Q: How does a nanobody grip a surface where oily methionine, leucine and tyrosine side chains lie among positively charged arginines? The target is a glutaredoxin family protein from Spiribacter sp. 2438.

Target sequence: MKVMHFYTTEGCRLCDEALQWVIPIMERLSVKLEVIEIMDEASLEKAYGERIPVLAWSHGAESLDWPFDRAAVYRFGMHS

Starting nanobody: EVQLVESGGGLVQAGGSLRLFCAASGFTVSDYVMAWLRQAPGKRREWVALIEPDGDTYYADSVKDRFTISRDNAKNTVSLQMNSLKPEDTAIYFCARLDGSDNTLWGQGTQVTVSS

Co-folded model of the target and the binder:
């Protein structure tokens, strides 16, 4: 089963706004979405702290960095 | 009874065009996200295109600008216009109704074969 990670941090207003419309897209595509707080791990903060919000497949190297729109999220989720 | 029935598949030469149809009964297509997926032999089923209830459409990169999803609310059908077909488009094409859960409704599929 493929899982999509949404990397974010508490207090990121941009991330919160994006997540609200990303969730229904992932549901429509039957993709499990996991929201990941990057400040809980130093390695995540180092990798993503200047990039959030980021979508990434849990088992791939590919990510979709901000800015992204609905079309980009659909294409990324459809290209599993 | 809730059903999806695909039609319009067949054999076509590379560079050709084909139009698939998906007839729905037991529900209204404009109430749901409707989609086309495809599965080639030995490959996983992949997304092709989808249309939201509001009419917005989205496409996989591999078919963008060549395929067009549309619907006819009066006939309660969803269509897939496929242009500039390539041998790699060969697959069984499935129509699907999505409802935001793991309860996806599928049709039986229609075979599309693109010869060079």
């Amino acid at each position: 089963m493929k899982v999509m990670h949404f990397y974010t941090t508490e207090g990121c207003r941009l991330c919160d706004e994006a997540l609200q419309w990303v969730i229904p897209i992932m549901e429509r595509l039957s993709v499990k979405l996991e929201v990941i707080e990057i400040m809980d791990e130093a390695s995540l903060e180092k990798a993503y702290g200047e990039r959030i919000p980021v979508l990434a497949w849990s088992h791939g190297a590919e990510s979709l960095d901000w800015p992204f729109d609905r079309a980009a999220v659909y294409r990324f989720g459809m290209h599993s | 009874e809730v059903q999806l029935v695909e039609s319009g598949g067949g054999l076509v030469q590379a560079g050709g065009s084909l139009r698939l149809f998906c007839a729905a009964s037991g529900f209204t297509v404009s109430d749901y996200v409707m989609a086309w997926l495809r599965q080639a032999p030995g490959k996983r089923r992949e997304w092709v295109a989808l249309i939201e209830p509001d009419g917005d459409t989205y496409y996989a990169d591999s078919v963008k600008d060549r395929f067009t999803i549309s619907r006819d609310n009066a006939k309660n059908t969803v269509s897939l216009q496929m242009n500039s077909l390539k041998p790699e488009d060969t697959a069984i094409y499935f129509c699907a109704r999505l409802d935001g859960s793991d309860n996806t409704l599928w049709g039986q599929g229609t075979q599309v074969t693109v010869s060079s």

A: It has to bury nonpolar surface without cutting charges off from water or a partner. Every structure and binding effect here comes from a prediction model, and none is measured. Numbering is sequential along each chain, with no antibody scheme, and residues are the binder's unless marked as the target's. Each round is compared with the parent, the best design so far.

Q: What does S101Y do in CDR3?

A: Predicted affinity decreases. S101 only grazes target S30, and with tyrosine the model cannot place the binder reliably. The ring may be too bulky here.

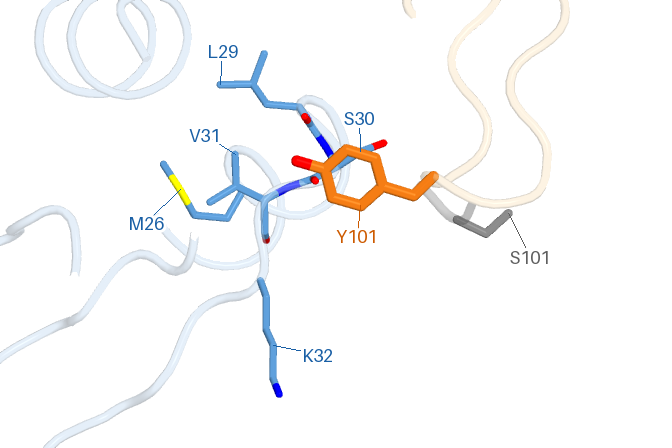
S101Y overlaid on the parent's pose near target L29, S30 and V31, with the old side chain gray, the new one orange and target residues blue. In every panel, a dashed line is a polar contact in that particular model; only those that persist from model to model count as bonds in the text.

Q: And E52Y in CDR2, with G100Y in CDR3?

A: The modelled interaction gets much weaker, with no dependable pose. E52 makes salt bridges to target R28 and R70 and a hydrogen bond to target Y74, while G100 just brushes target E27. Losing the charge is a plausible cause, though the substitutions are not separated.

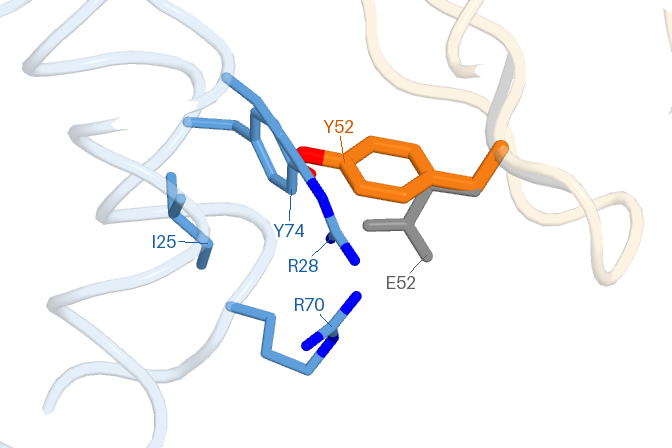
E52Y overlaid on the parent's pose near target R28, R70 and Y74.

Q: What about L50Y and Y59I, both in CDR2?

A: They lower predicted affinity and leave the pose uncertain. L50 rests against target Y74 and M78, where tyrosine might be crowded. Y59 has only marginal contact with target R75 and M78.

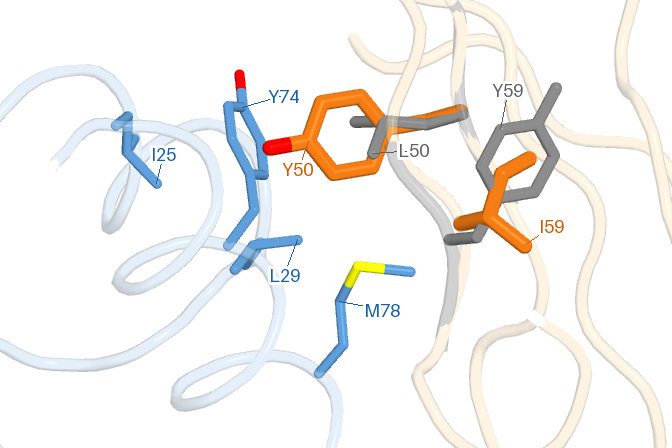
L50Y and Y59I overlaid on the parent's pose near target Y74 and M78.

Q: And L50P with Y59L?

A: Again the modelled interaction weakens, and no reliable pose emerges. Proline may distort the backbone facing target Y74 and M78, but Y59L could also contribute. The starting design remains the parent.

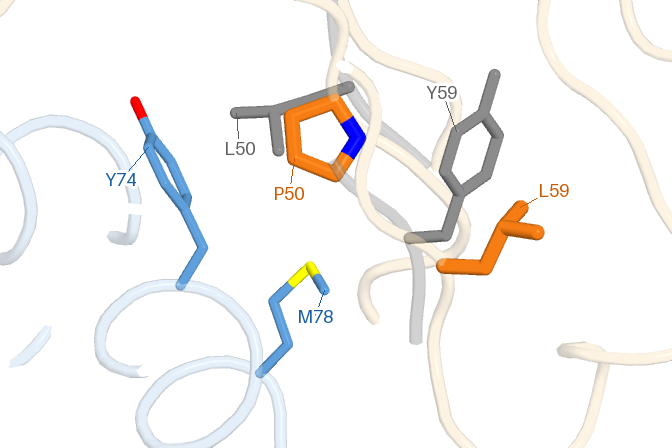
L50P and Y59L with target Y74 and M78.

Q: How does L50T fare with T104S in CDR3?

A: Predicted affinity increases, and both are kept. The smaller T50 touches target Y74 but no longer target M78, and position 104 loses its faint contact with target S30. The binder shifts, bringing V33, L37 and W47 against target Y74, M78 and A71 respectively. That repacking may outweigh losing W47's contact with target L29 and D61's salt bridge to target R75.

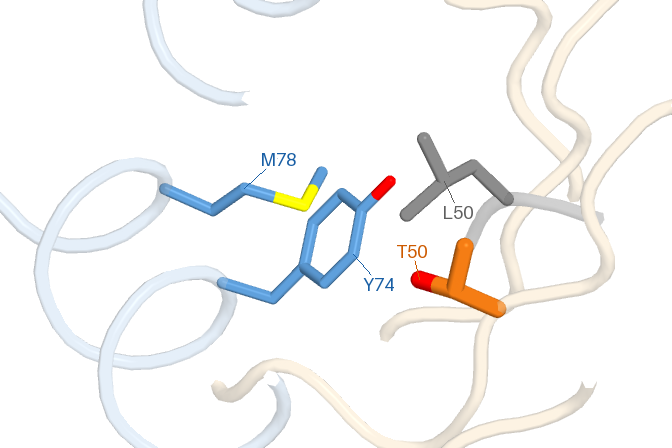
L50T with target Y74 and M78.

Q: What follows from Y58G in CDR2 with G100Q?

A: A large drop in predicted affinity, and no settled pose. Glycine removes a ring that lies against target R70, A71 and Y74. Glutamine might also disturb the hydrogen bonds from G100's backbone to target R28 and S30.

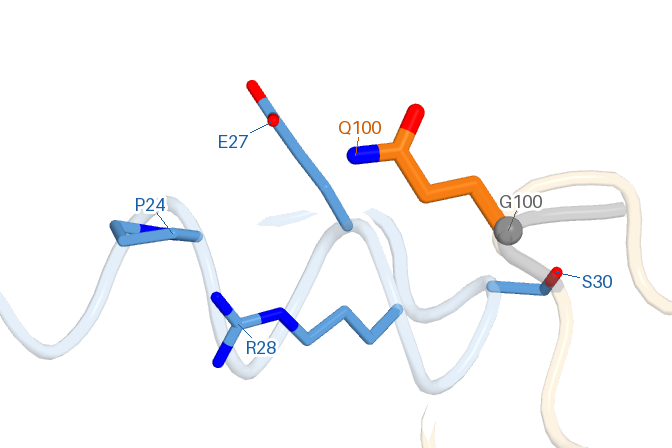
G100Q overlaid on the parent's pose near target E27, R28 and S30.

Q: What about L98F and G100W in CDR3?

A: The modelled interaction gets stronger, making this the parent. F98 keeps leucine's contact with target M78 and adds target L29. W100 trades glycine's hydrogen bonds for ones to the backbone of target L29 and G77, and nestles among target K2, L29, V31, W57, M78, H79 and S80. Burying that large ring probably helps, though this round cannot divide the credit.

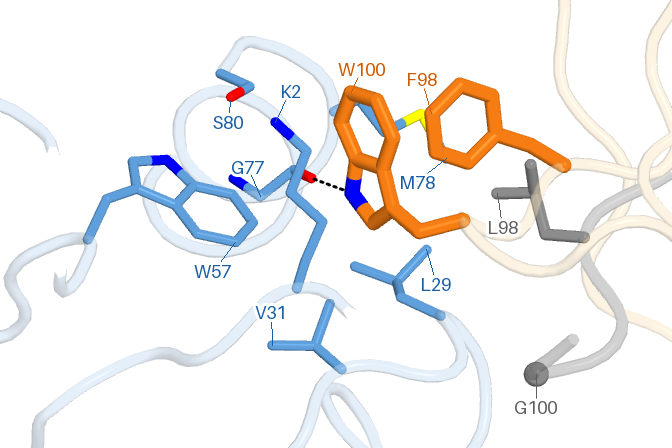
G100W and L98F near target L29, V31, W57 and M78, with the old binder overlaid on the new pose.

Q: Then F98V alone?

A: Predicted affinity rises, so valine stays. It touches target L29 and M78, as phenylalanine does. Some contacts elsewhere go, but V33, P53 and W100 now reach target L29, R28 and M26 respectively, suggesting that a compact side chain lets its neighbours settle.

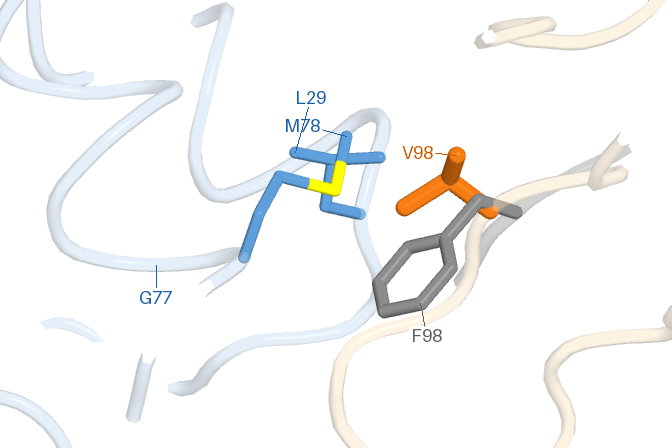
F98V with target L29, G77 and M78.

Q: And T50I with P53R in CDR2?

A: The modelled interaction becomes far weaker, and the binder's placement is uncertain. In the parent, T50 meets target Y74 and P53 meets target R28. The new arginine could repel target R28, and isoleucine may fit less well than threonine.

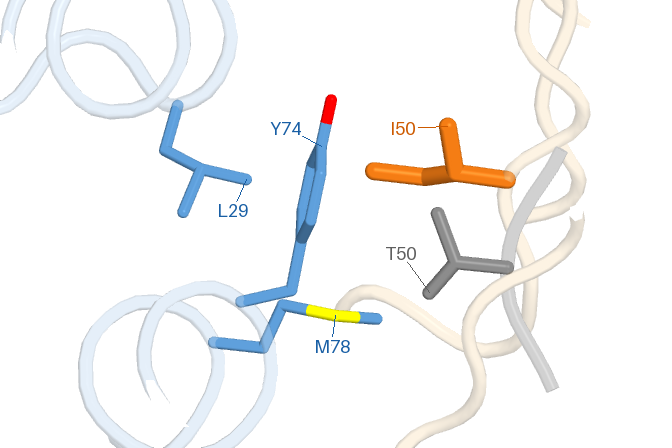
T50I with target L29, Y74 and M78.

Q: What do E52R and S101N do?

A: Predicted affinity falls sharply. The binder takes a different pose, with R52 bonding to the backbone of target L29, G77 and M78, and the salt bridge to target R28 gone. N101 makes a backbone hydrogen bond to target R28, replacing serine's contacts with target M1, K2 and S30. Charge reversal is the likelier culprit.

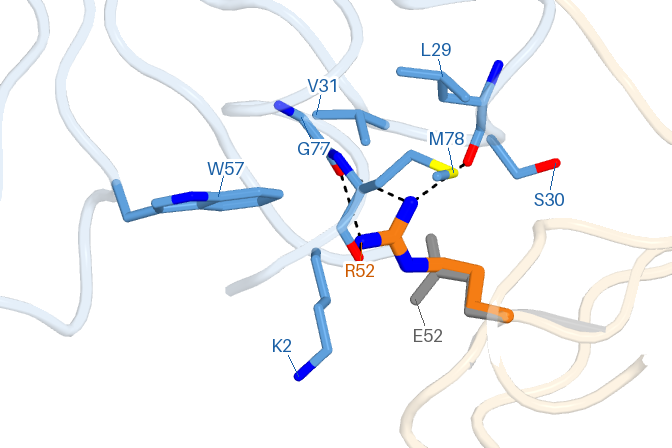
E52R near target L29, G77 and M78, with the old binder overlaid on the new pose.

Q: How about T50L with W100S?

A: The modelled interaction weakens greatly. Position 50 still meets target Y74, but the pose shifts and S100 merely skims target E27. Losing tryptophan's packing against target M26, L29, V31, W57, V73, Y74 and G77 probably explains much of the cost.

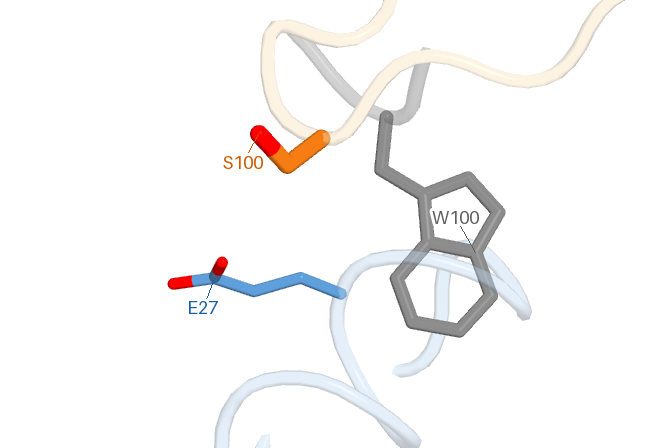
W100S near target E27, with the old binder overlaid on the new pose.

Q: And D99H in CDR3?

A: Predicted affinity decreases. Aspartate hydrogen-bonds to target S30, whereas histidine makes only glancing contact with target L29 and S30, so that bond appears useful.

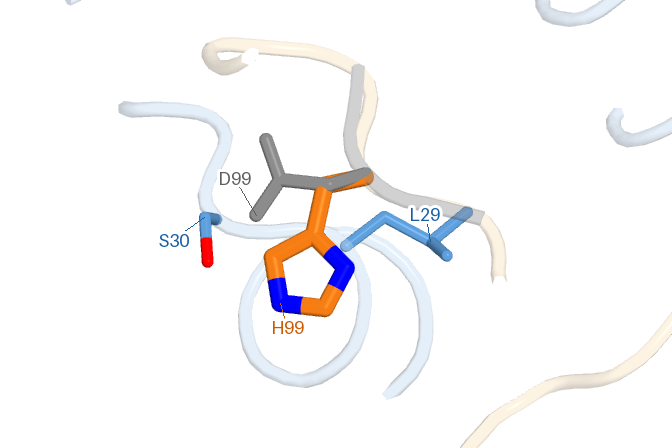
D99H with target L29 and S30.

Q: What happens with P53I and S101L?

A: The modelled interaction is much weaker. I53 loses proline's contact with target R28, and L101 leaves target M1, K2 and S30 for target M78. D99's bond to target S30 also goes, as though leucine draws the loop toward nonpolar surface.

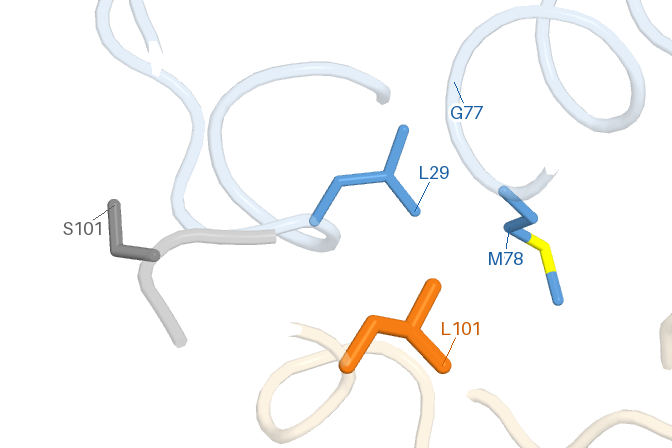
S101L near target L29, G77 and M78, with the old binder overlaid on the new pose.

Q: What about E52L alone?

A: Predicted affinity drops steeply, with no trustworthy pose. Leucine is close to glutamate in size but can neither pair with target R28 nor hydrogen-bond to target Y74. This points to the carboxylate as what matters.

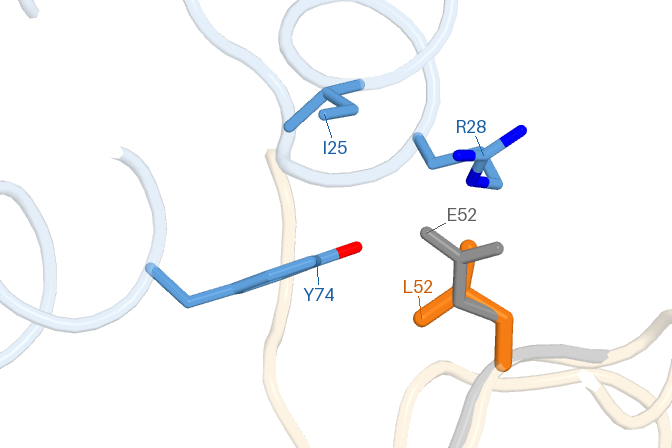
E52L overlaid on the parent's pose near target I25, R28 and Y74.

Q: And V98L?

A: It weakens the modelled interaction. Leucine keeps target M78 but swaps target L29 for target Y74, and S101 loses its bond to the backbone of target S30. Valine's short, branched shape seems to fit better than either leucine or phenylalanine.

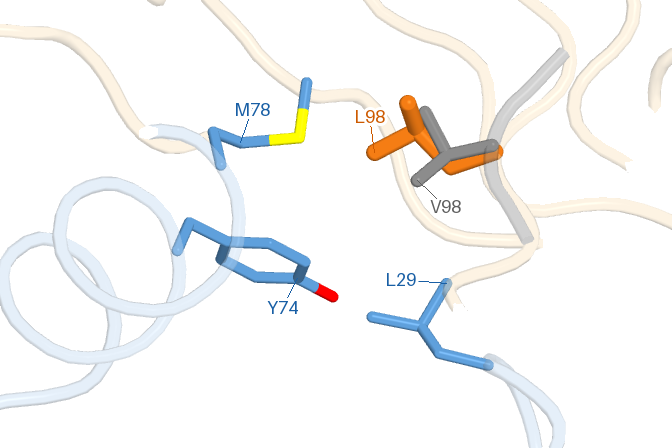
V98L with target L29, Y74 and M78.

Q: How does Y58W fare with D102E in CDR3?

A: Predicted affinity goes down. W58 retains target R70 and Y74 but loses target A71. E102 fails to keep aspartate's salt bridge to target K2, suggesting that reach matters as well as charge. Either loss could be responsible.

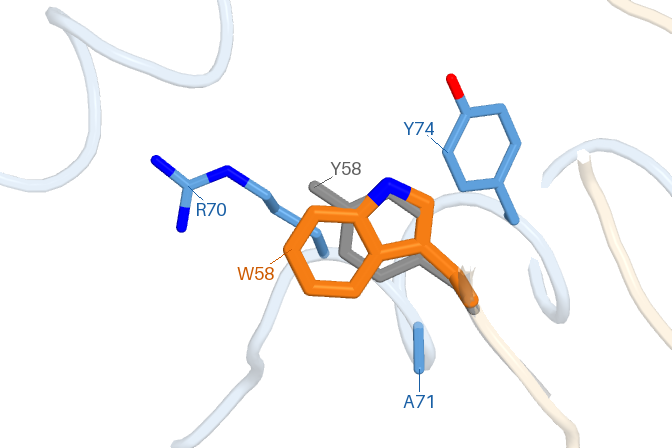
Y58W with target R70, A71 and Y74.

Q: What does S101M do alone?

A: The modelled interaction gets far weaker, so the F98V design is still the parent. Like leucine, methionine moves to target M78, giving up serine's contact with target M1 and its bonds to the backbone of target K2 and S30. D99 again loses target S30. This position seems to need a small polar group.

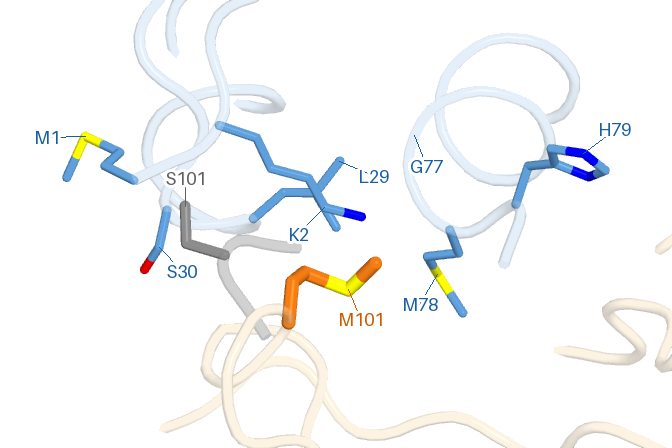
S101M with target M1, K2, S30 and M78.

Q: And E52D with S101N?

A: Predicted affinity increases, and both are carried forward. The shorter D52 loses target Y74 but keeps the salt bridge to target R28, which D54 now also engages. N101 still touches target M1 and S30 and bonds to the backbone of target K2, while W47 gains packing against target H79. Neither substitution is isolated, but asparagine appears acceptable when position 52 stays acidic.

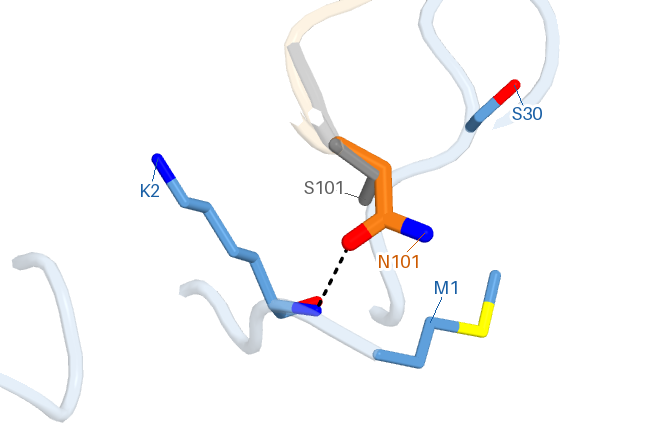
S101N with target M1, K2 and S30.

Q: Which design is best overall?

A: This last one, with predicted affinity far above the start. It carries L50T, E52D, L98V, G100W, S101N and T104S.

Final sequence: EVQLVESGGGLVQAGGSLRLFCAASGFTVSDYVMAWLRQAPGKRREWVATIDPDGDTYYADSVKDRFTISRDNAKNTVSLQMNSLKPEDTAIYFCARVDWNDNSLWGQGTQVTVSS

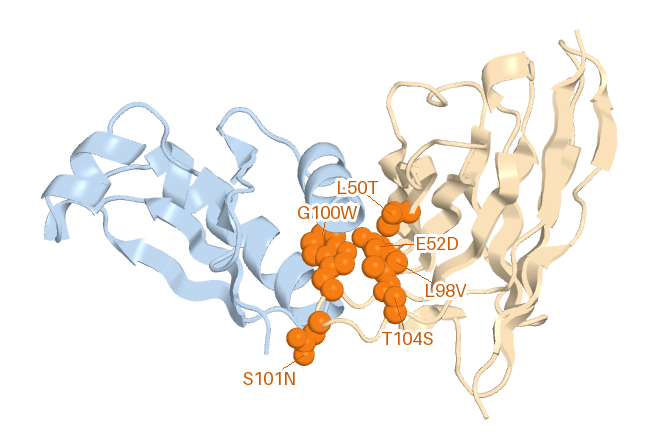
The final complex, with the target pale blue, the binder pale orange and side chains that differ from the start as orange spheres.

Q: So what does this target want from a binder?

A: The predictions favor a nonpolar core with polar, mostly acidic edges. Tryptophan at 100 fills the patch around target M26, L29, V31 and W57, beside a compact valine at 98 on target L29 and M78. Framework W47 and CDR2's Y58 lay aromatic rings along the target helix bearing A71 and Y74, with a small threonine at 50 alongside.

At the edges, they favor acids at 52 and 54 for target R28, aspartates at 99 and 102 for target S30 and K2, and serine or asparagine at 101. They argue against removing or reversing the charge at 52, enlarging 98 or putting bulky nonpolar groups at 101. Stripping the rings from 58 or 100 also looks costly, though that evidence comes only from paired substitutions.